# A minibinder interface on a Myxococcota CBS domain protein

A helical proline, ringed by nonpolar side chains and bordered by a histidine and several arginines, marked the site on the target, a CBS domain-containing protein from Myxococcota. The binder was a helical miniprotein of 81 residues. All structures and binding changes were computed, and none was measured in the lab.

Target sequence: MLVSDIMTRNVLTVSPDASVQDIAWGLRIRGVSGAPVKDGDGHLLGIVSRTDLNDPSRVGESAPESSQTTAGEAMTPALFAVRDTDTVLDAAKRMVETGTHRLVVVDADGKLVGIVTPMDVLRCYVTRGGSLE

Starting binder: PPALSPEVLEGMREALAGFDNLSPDQPEEGKRAMVEAMRDIVRSADFRSKRFMRRFFRLVAEDLLEDFGDDFDPEFLLEAF

This is the structural model for those sequences.
Amino acid sequence: MLVSDIMTRNVLTVSPDASVQDIAWGLRIRGVSGAPVKDGDGHLLGIVSRTDLNDPSRVGESAPESSQTTAGEAMTPALFAVRDTDTVLDAAKRMVETGTHRLVVVDADGKLVGIVTPMDVLRCYVTRGGSLE
Amino acid sequence: PPALSPEVLEGMREALAGFDNLSPDQPEEGKRAMVEAMRDIVRSADFRSKRFMRRFFRLVAEDLLEDFGDDFDPEFLLEAF
Repeated sequence: MLVSDIMTRNVLTVSPDASVQDIAWGLRIRGVSGAPVKDGDGHLLGIVSRTDLNDPSRVGESAPESSQTTAGEAMTPALFAVRDTDTVLDAAKRMVETGTHRLVVVDADGKLVGIVTPMDVLRCYVTRGGSLE
Repeated sequence: PPALSPEVLEGMREALAGFDNLSPDQPEEGKRAMVEAMRDIVRSADFRSKRFMRRFFRLVAEDLLEDFGDDFDPEFLLEAF
């Protein structure tokens, strides 16, 4: 069972210049809890989550109307990734090792092709009768 | 990881099916059922000695409960993991 078999392919990404308000709306409309931050050249800069948007240390307690907080300012500036050809067990190990709730999935060229979450892995675990092997 | 008892596995399948069939408007009941089913897995057999699986299930529970919003305190549900 490979990551490509369980990953979400139509990934919402956001610009580092996107406002917190726009990001929150985008996450809600797409029904996702976080999105990779990607610049105009396609470089992955980090990940922004609903938790990040609700953290006063990231977005401040004031001034949502001023649009001073952007994805680049609120995001976690590190990404953890797996390959589309990695196993589901490899992805689960990476999630536990890093403590992250979202892994970006890249192909052999390093291009973003998906996102995988602990819930995706859980579905696989249950389907296989309690195994990730 | 060790095989699950048929009863525990069926409970998890039922919780997952219920979660997948819930209205988008009220996901909390399905998410709680999923977390409780995972707690049953953690408490069954010798899963207490399975640090990897306990940590993984905690990540799943955190992911499920992240969507509950600010007015919900997930700590009571996460204690079991």

Each candidate was built from the incumbent, the best design up to that point, and compared with it.

## The nonpolar centre and its surroundings

The first candidate combined L9V, F56L and V60I. Binder L9 had touched target G129, while on helix 3, F56 had covered V96, P118, V121 and L122, and V60 had met P118 and L122. Introducing these swaps raised predicted affinity, and all were carried forward. V9 kept G129, L56 lay against M95, V96 and P118, and I60 added M119. Redistributed bulk may have fitted better around P118, although no swap was isolated.

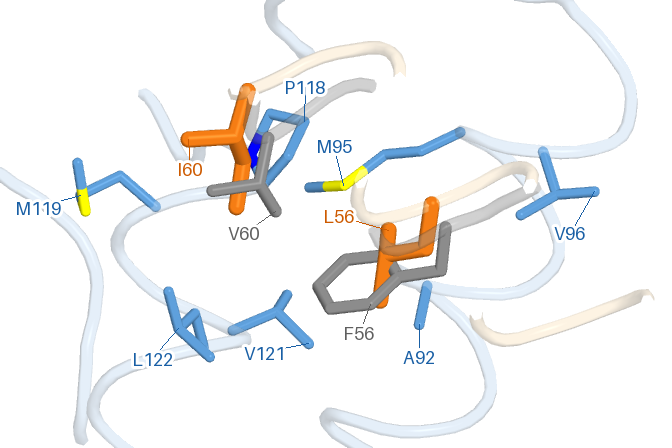
F56L and V60I near target V96, P118 and M119, with old side chains gray, new ones orange and target residues blue. Each close-up shows one of several predicted models, with close polar atoms joined by dashes; a bond that most other predictions lack is treated as absent in the text.

Next came L16V, M34L and L56F. Binder L16, on helix 1, had touched target R123 and V126; M34, on helix 2, had met M119; and L56 had contacted M95, V96 and P118. Modelled binding was impaired. V16 traded R123 for M119 and L122, L34 kept M119, and F56 traded M95 for A92 and V121. Either shift could have contributed.

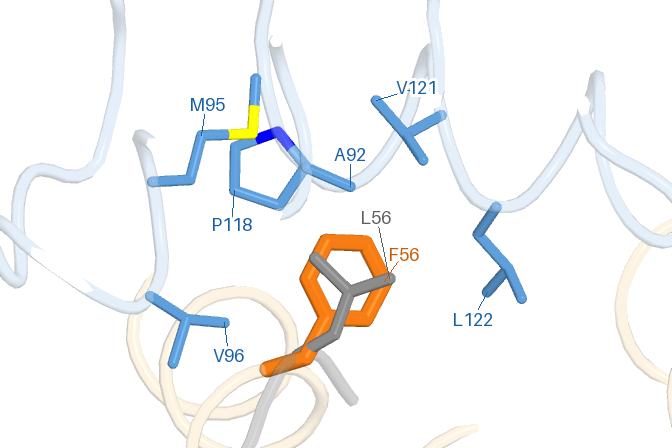
L56F among target A92, M95, V96, P118 and V121.

M34G removed the helix 2 side chain that rested on target M119. Applied to the incumbent, it was predicted to be strongly detrimental. G34 made no lasting target contact, and glycine may also have loosened the binder's helix and core.

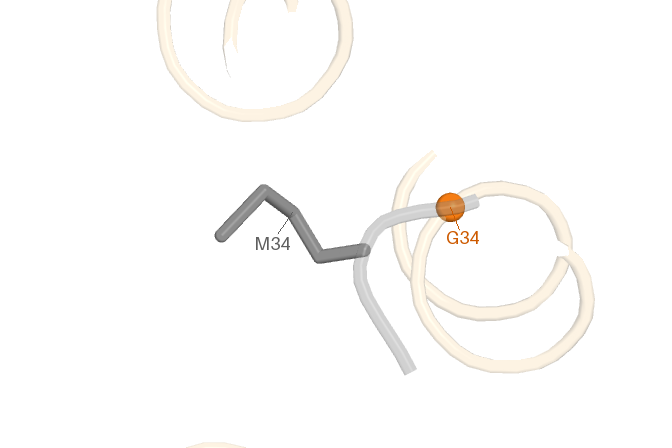
M34G, with the old binder laid onto the new pose and no target residue close enough to draw.

L56Y and E66H altered the binder leucine against target M95, V96 and P118 and a glutamate that grazed T51. Given both, the binder was expected to bind worse. Y56 left M95, reached V121 and L122, and hydrogen-bonded to the backbone of P118 and L122, while H66 met S33. The new bonds may not have repaid the burial of a bulky, polar ring.

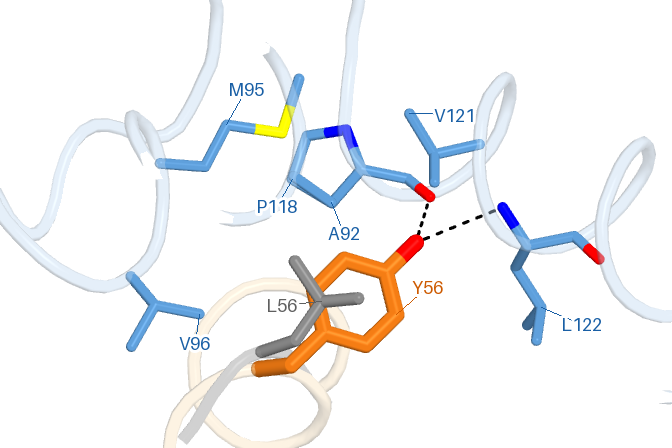
L56Y beside target V96, P118, V121 and L122.

M53I, L56F and I60M all lay on helix 3, where M53 had touched target Y125, and L56 and I60 had flanked P118. Introducing them sharply lowered predicted affinity. I53 lost Y125, F56 again exchanged M95 for A92 and V121, and M60 kept the isoleucine's partners. Poorer packing at 53 or 56 was a plausible cause.

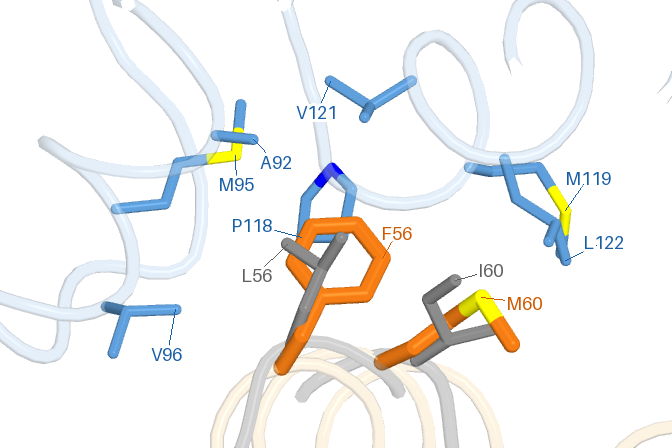
L56F and I60M near target V96, P118, M119 and L122.

## The target helix from P118 to V126

L16V and F19A shortened binder side chains that had lain on target R123 and V126, and on M119, respectively. Computed binding was severely impaired. Both positions kept their partners and V16 added L122, so their contacts did not explain the decline.

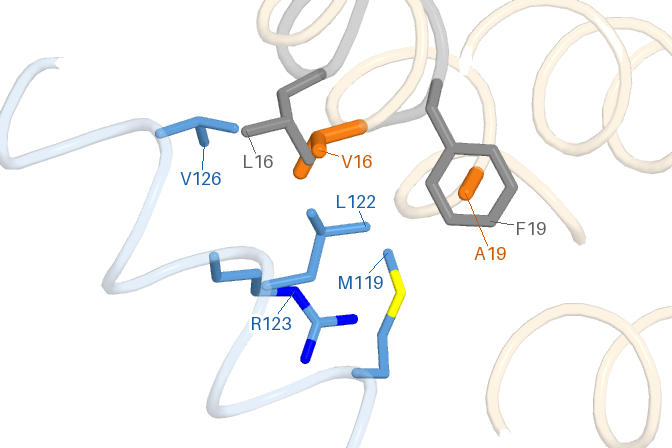
L16V and F19A facing target M119, L122, R123 and V126.

D20Y replaced the binder aspartate that formed a salt bridge with target R123. The swap was predicted to be highly detrimental. Y20 still lay against R123 and hydrogen-bonded to it, which suggested that a neutral partner could not substitute for the negative charge.

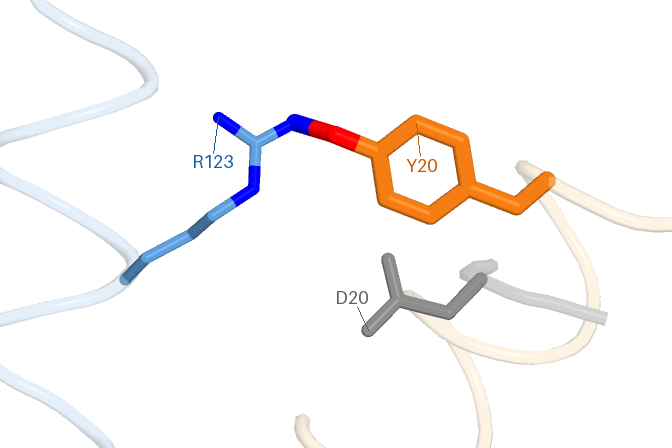
D20Y beside target R123.

L56M exchanged only the binder leucine touching target M95, V96 and P118. With methionine there, the binder was expected to bind worse. M56 retained those partners and added A92 and V121. Wider reach apparently counted for less than leucine's shape, perhaps because a flexible chain costs more to immobilize.

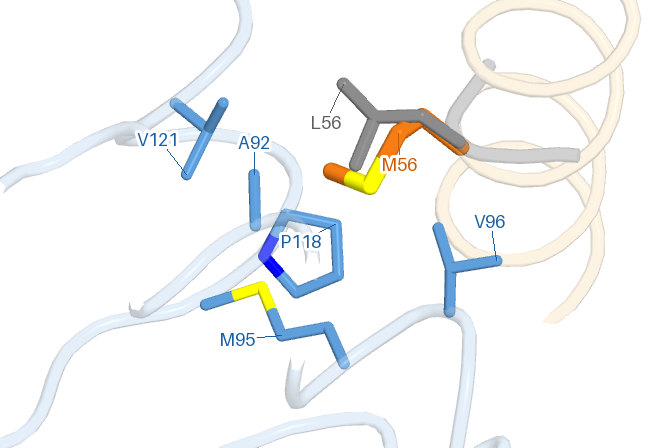
L56M among target A92, M95, V96, P118 and V121.

M12L changed a helix 1 residue lying on target L122 and V126. Introducing it raised predicted affinity, and this candidate became the incumbent. L12 kept both partners while the binder's N-terminus engaged: P1 met target L89, and the backbones of P2 and L4 hydrogen-bonded to Y125 and the G130 backbone, respectively. The less flexible leucine may have helped seat this end of the binder.

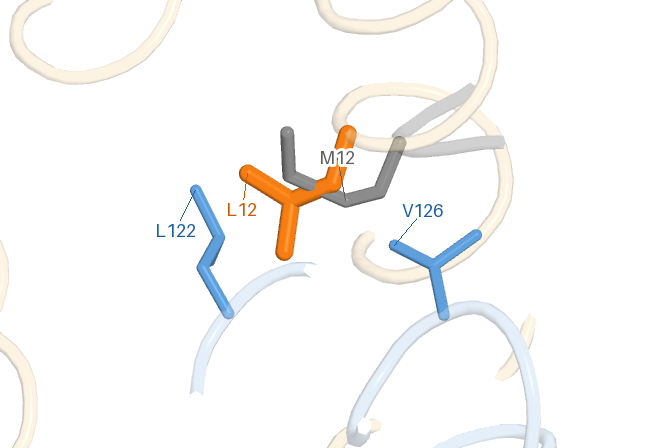
M12L against target L122 and V126.

## Helix 3 and the polar rim

M38S, L59M and I60L were combined. Binder M38 had skimmed target L122, L59 had sat among M95, G99, H101 and P118, and I60 had covered P118, M119 and L122. Modelled binding was greatly impaired. S38 had no stable partner, M59 added V96 and T100, and L60 lost P118. The N-terminal hydrogen bonds also changed, suggesting a shift in how the binder sat.

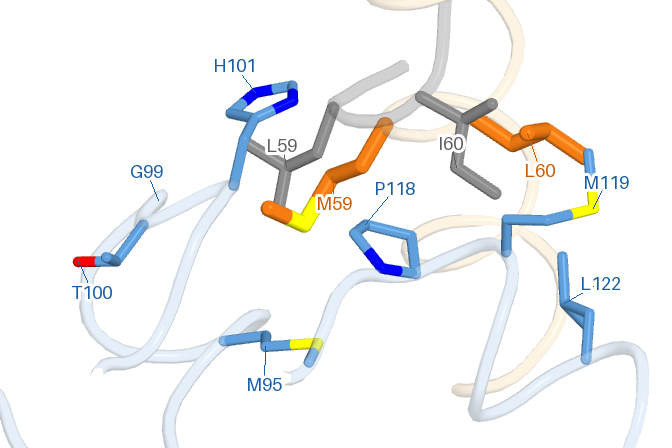
L59M and I60L near target M95, H101, P118 and L122.

L16Q, F52Y and L56V followed. Binder L16 had touched target R123 and V126, F52 had covered A92, K93 and V96, and L56 had met V96, P118 and V121. The set was predicted to be strongly detrimental. Q16 lost V126, Y52 lost A92 and V56 lost V96, so nonpolar packing probably thinned along both helices.

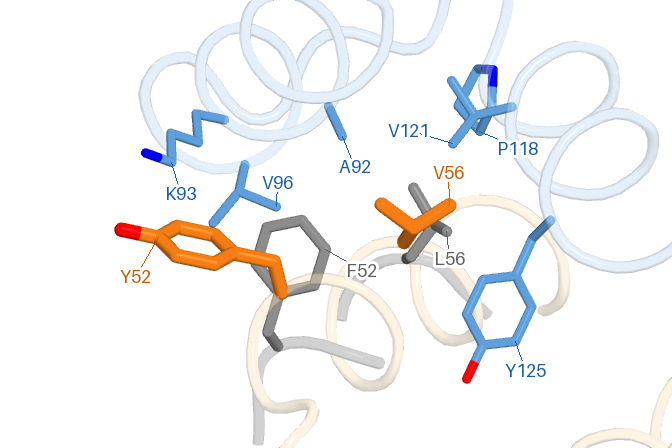
L56V and F52Y near target A92, K93, V96 and P118.

L59F and D63Q changed the binder leucine beside target G99 and H101, and an aspartate that hydrogen-bonded to S33 and paired with R102. Given these swaps, the binder was expected to bind much worse. F59 added T100, while Q63 left its polar partners for H101 and P118. Crowding by the ring or the lost charge could have been responsible.

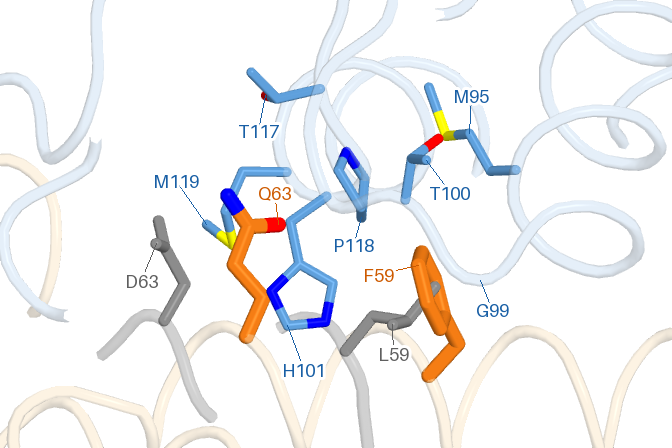
L59F and D63Q near target G99, T100, H101 and P118.

L16S, F57L and D67W affected binder contacts with target R123 and V126, with L122, and with R50, respectively, the last being a salt bridge. Introducing them greatly lowered predicted affinity. The binder could not be placed reliably, so lost packing and charge pairing remained conjecture.

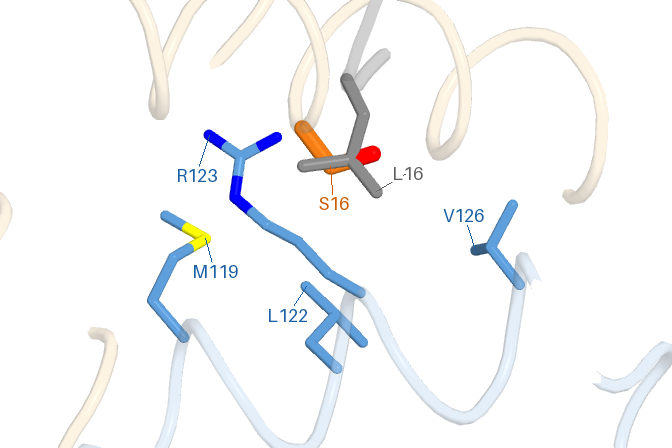
L16S near target M119, L122, R123 and V126, with the variant laid onto the earlier design's pose.

L56I, I60L and E62Q altered the binder pair flanking target P118 and a glutamate hydrogen-bonded to H101. Computed binding was severely impaired. L60 and Q62 kept their partners, but I56 exchanged P118 for A92, and the N-terminal hydrogen bonds disappeared. Branching next to the backbone may have suited position 56 poorly, consistent with the valine candidate.

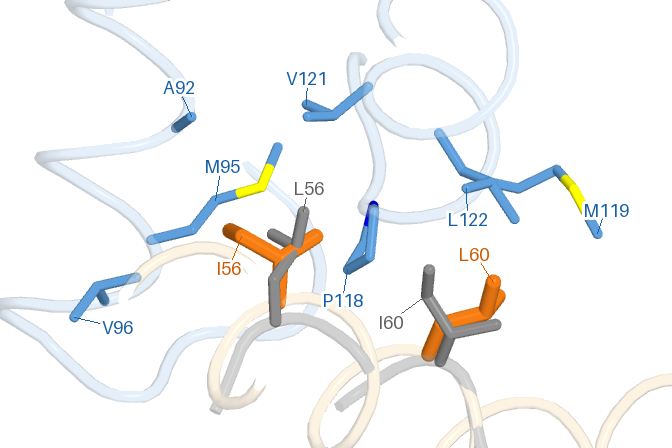
L56I and I60L among target A92, V96, P118 and L122.

## The edges of the interface

L4N, E66I and D67Q spanned both ends of the site. Binder L4 had contacted target Y125 and G130, E66 had hydrogen-bonded to T51, and D67 had paired with R50. Together the swaps were predicted to be highly detrimental. N4 lost Y125 and the backbone bond to G130, while I66 and Q67 only brushed the target. Both ends had probably loosened.

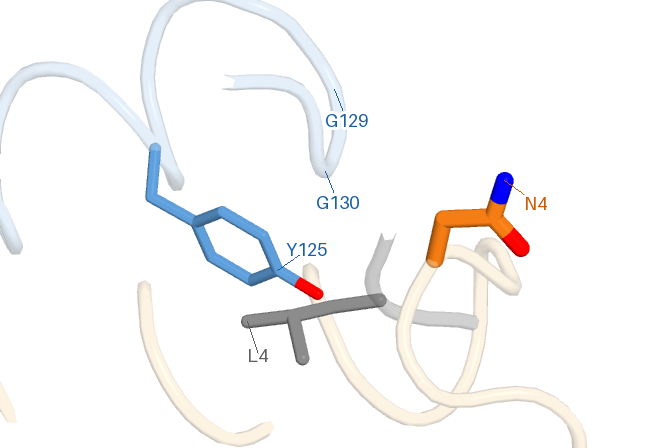
L4N beside target Y125, G129 and G130.

R13L, D20Q and R55Y neutralized binder residues that had met target V126, R123 and V96, respectively. So changed, the binder was expected to bind far worse. No trustworthy complex emerged, although removal of the charge facing R123 was a plausible contributor, as with D20Y.

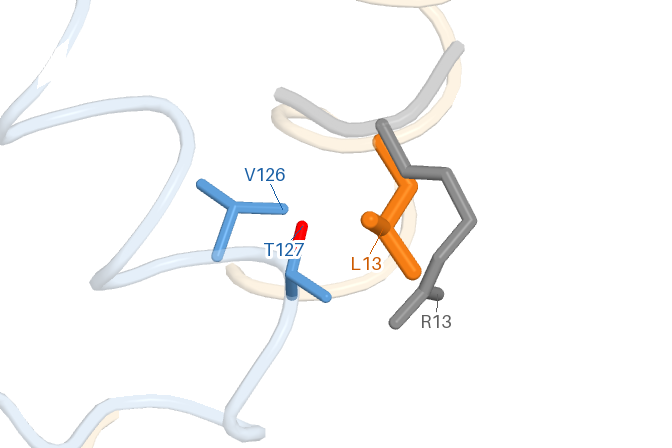
R13L near target V126 and T127.

F19H replaced the helix 1 ring resting on target M119. Introducing it left predicted affinity about the same, and the incumbent stayed. H19 gave up M119 and only grazed R123, implying that the phenylalanine contact was dispensable.

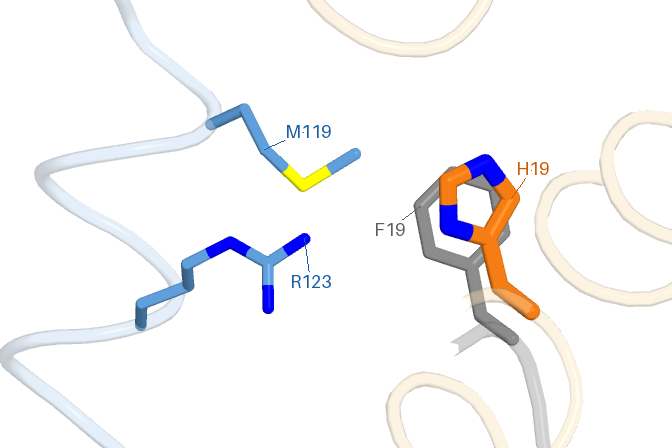
F19H near target M119 and R123.

A3T and F19M changed a binder loop residue that skimmed target G130 and the same ring on M119. Modelled binding was improved, and both swaps were kept. T3 lightly touched G130 and S131, and M19 lay on M119. Binder D63 left S33 and R102 to hydrogen-bond with H101, which also bonded to the L59 backbone. A pliable methionine may have allowed this adjustment, but neither swap was tested alone.

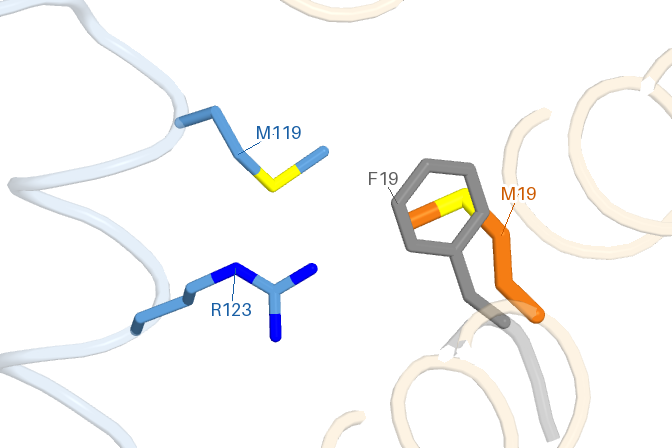
F19M near target M119 and R123.

## The assembled interface

The best design carried A3T, L9V, M12L, F19M, F56L and V60I. It was predicted to bind far better than the starting binder, with a confidently modelled interface.

Final binder: PPTLSPEVVEGLREALAGMDNLSPDQPEEGKRAMVEAMRDIVRSADFRSKRFMRRLFRLIAEDLLEDFGDDFDPEFLLEAF

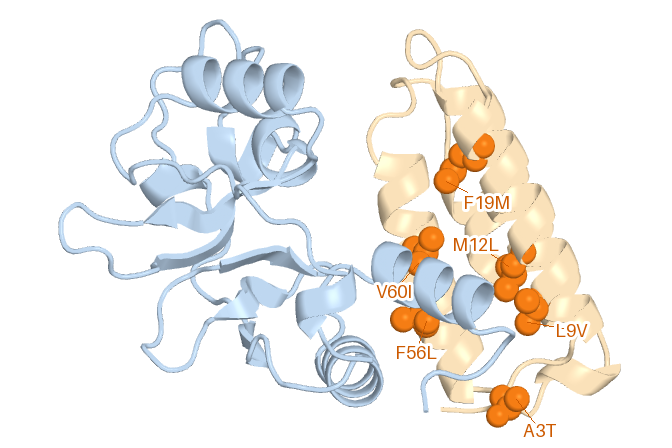
The final complex, with the target pale blue, the binder pale orange and side chains that differ from the start as orange spheres.

The predictions favored closely fitted aliphatic side chains around target P118: leucine at binder positions 56 and 59 and isoleucine at 60. Every replacement of L56 accompanied a decline, although only methionine was tested alone, and the evidence at 59 and 60 came entirely from combined swaps. Along helix 1, they favored leucine at 12 against target L122 and V126, aspartate at 20 opposite R123 and, less directly, leucine at 16. Position 19 accommodated phenylalanine, histidine or methionine.

At the rim, the favored designs kept binder F52 over target A92, K93 and V96, L4 beside Y125 and G130, and acidic residues at 62, 63, 66 and 67 facing H101, T51 and R50. The predictions argued against glycine at 34, aromatic or beta-branched residues at 56, smaller or polar residues at 16, and neutralizing the acids that faced target arginines.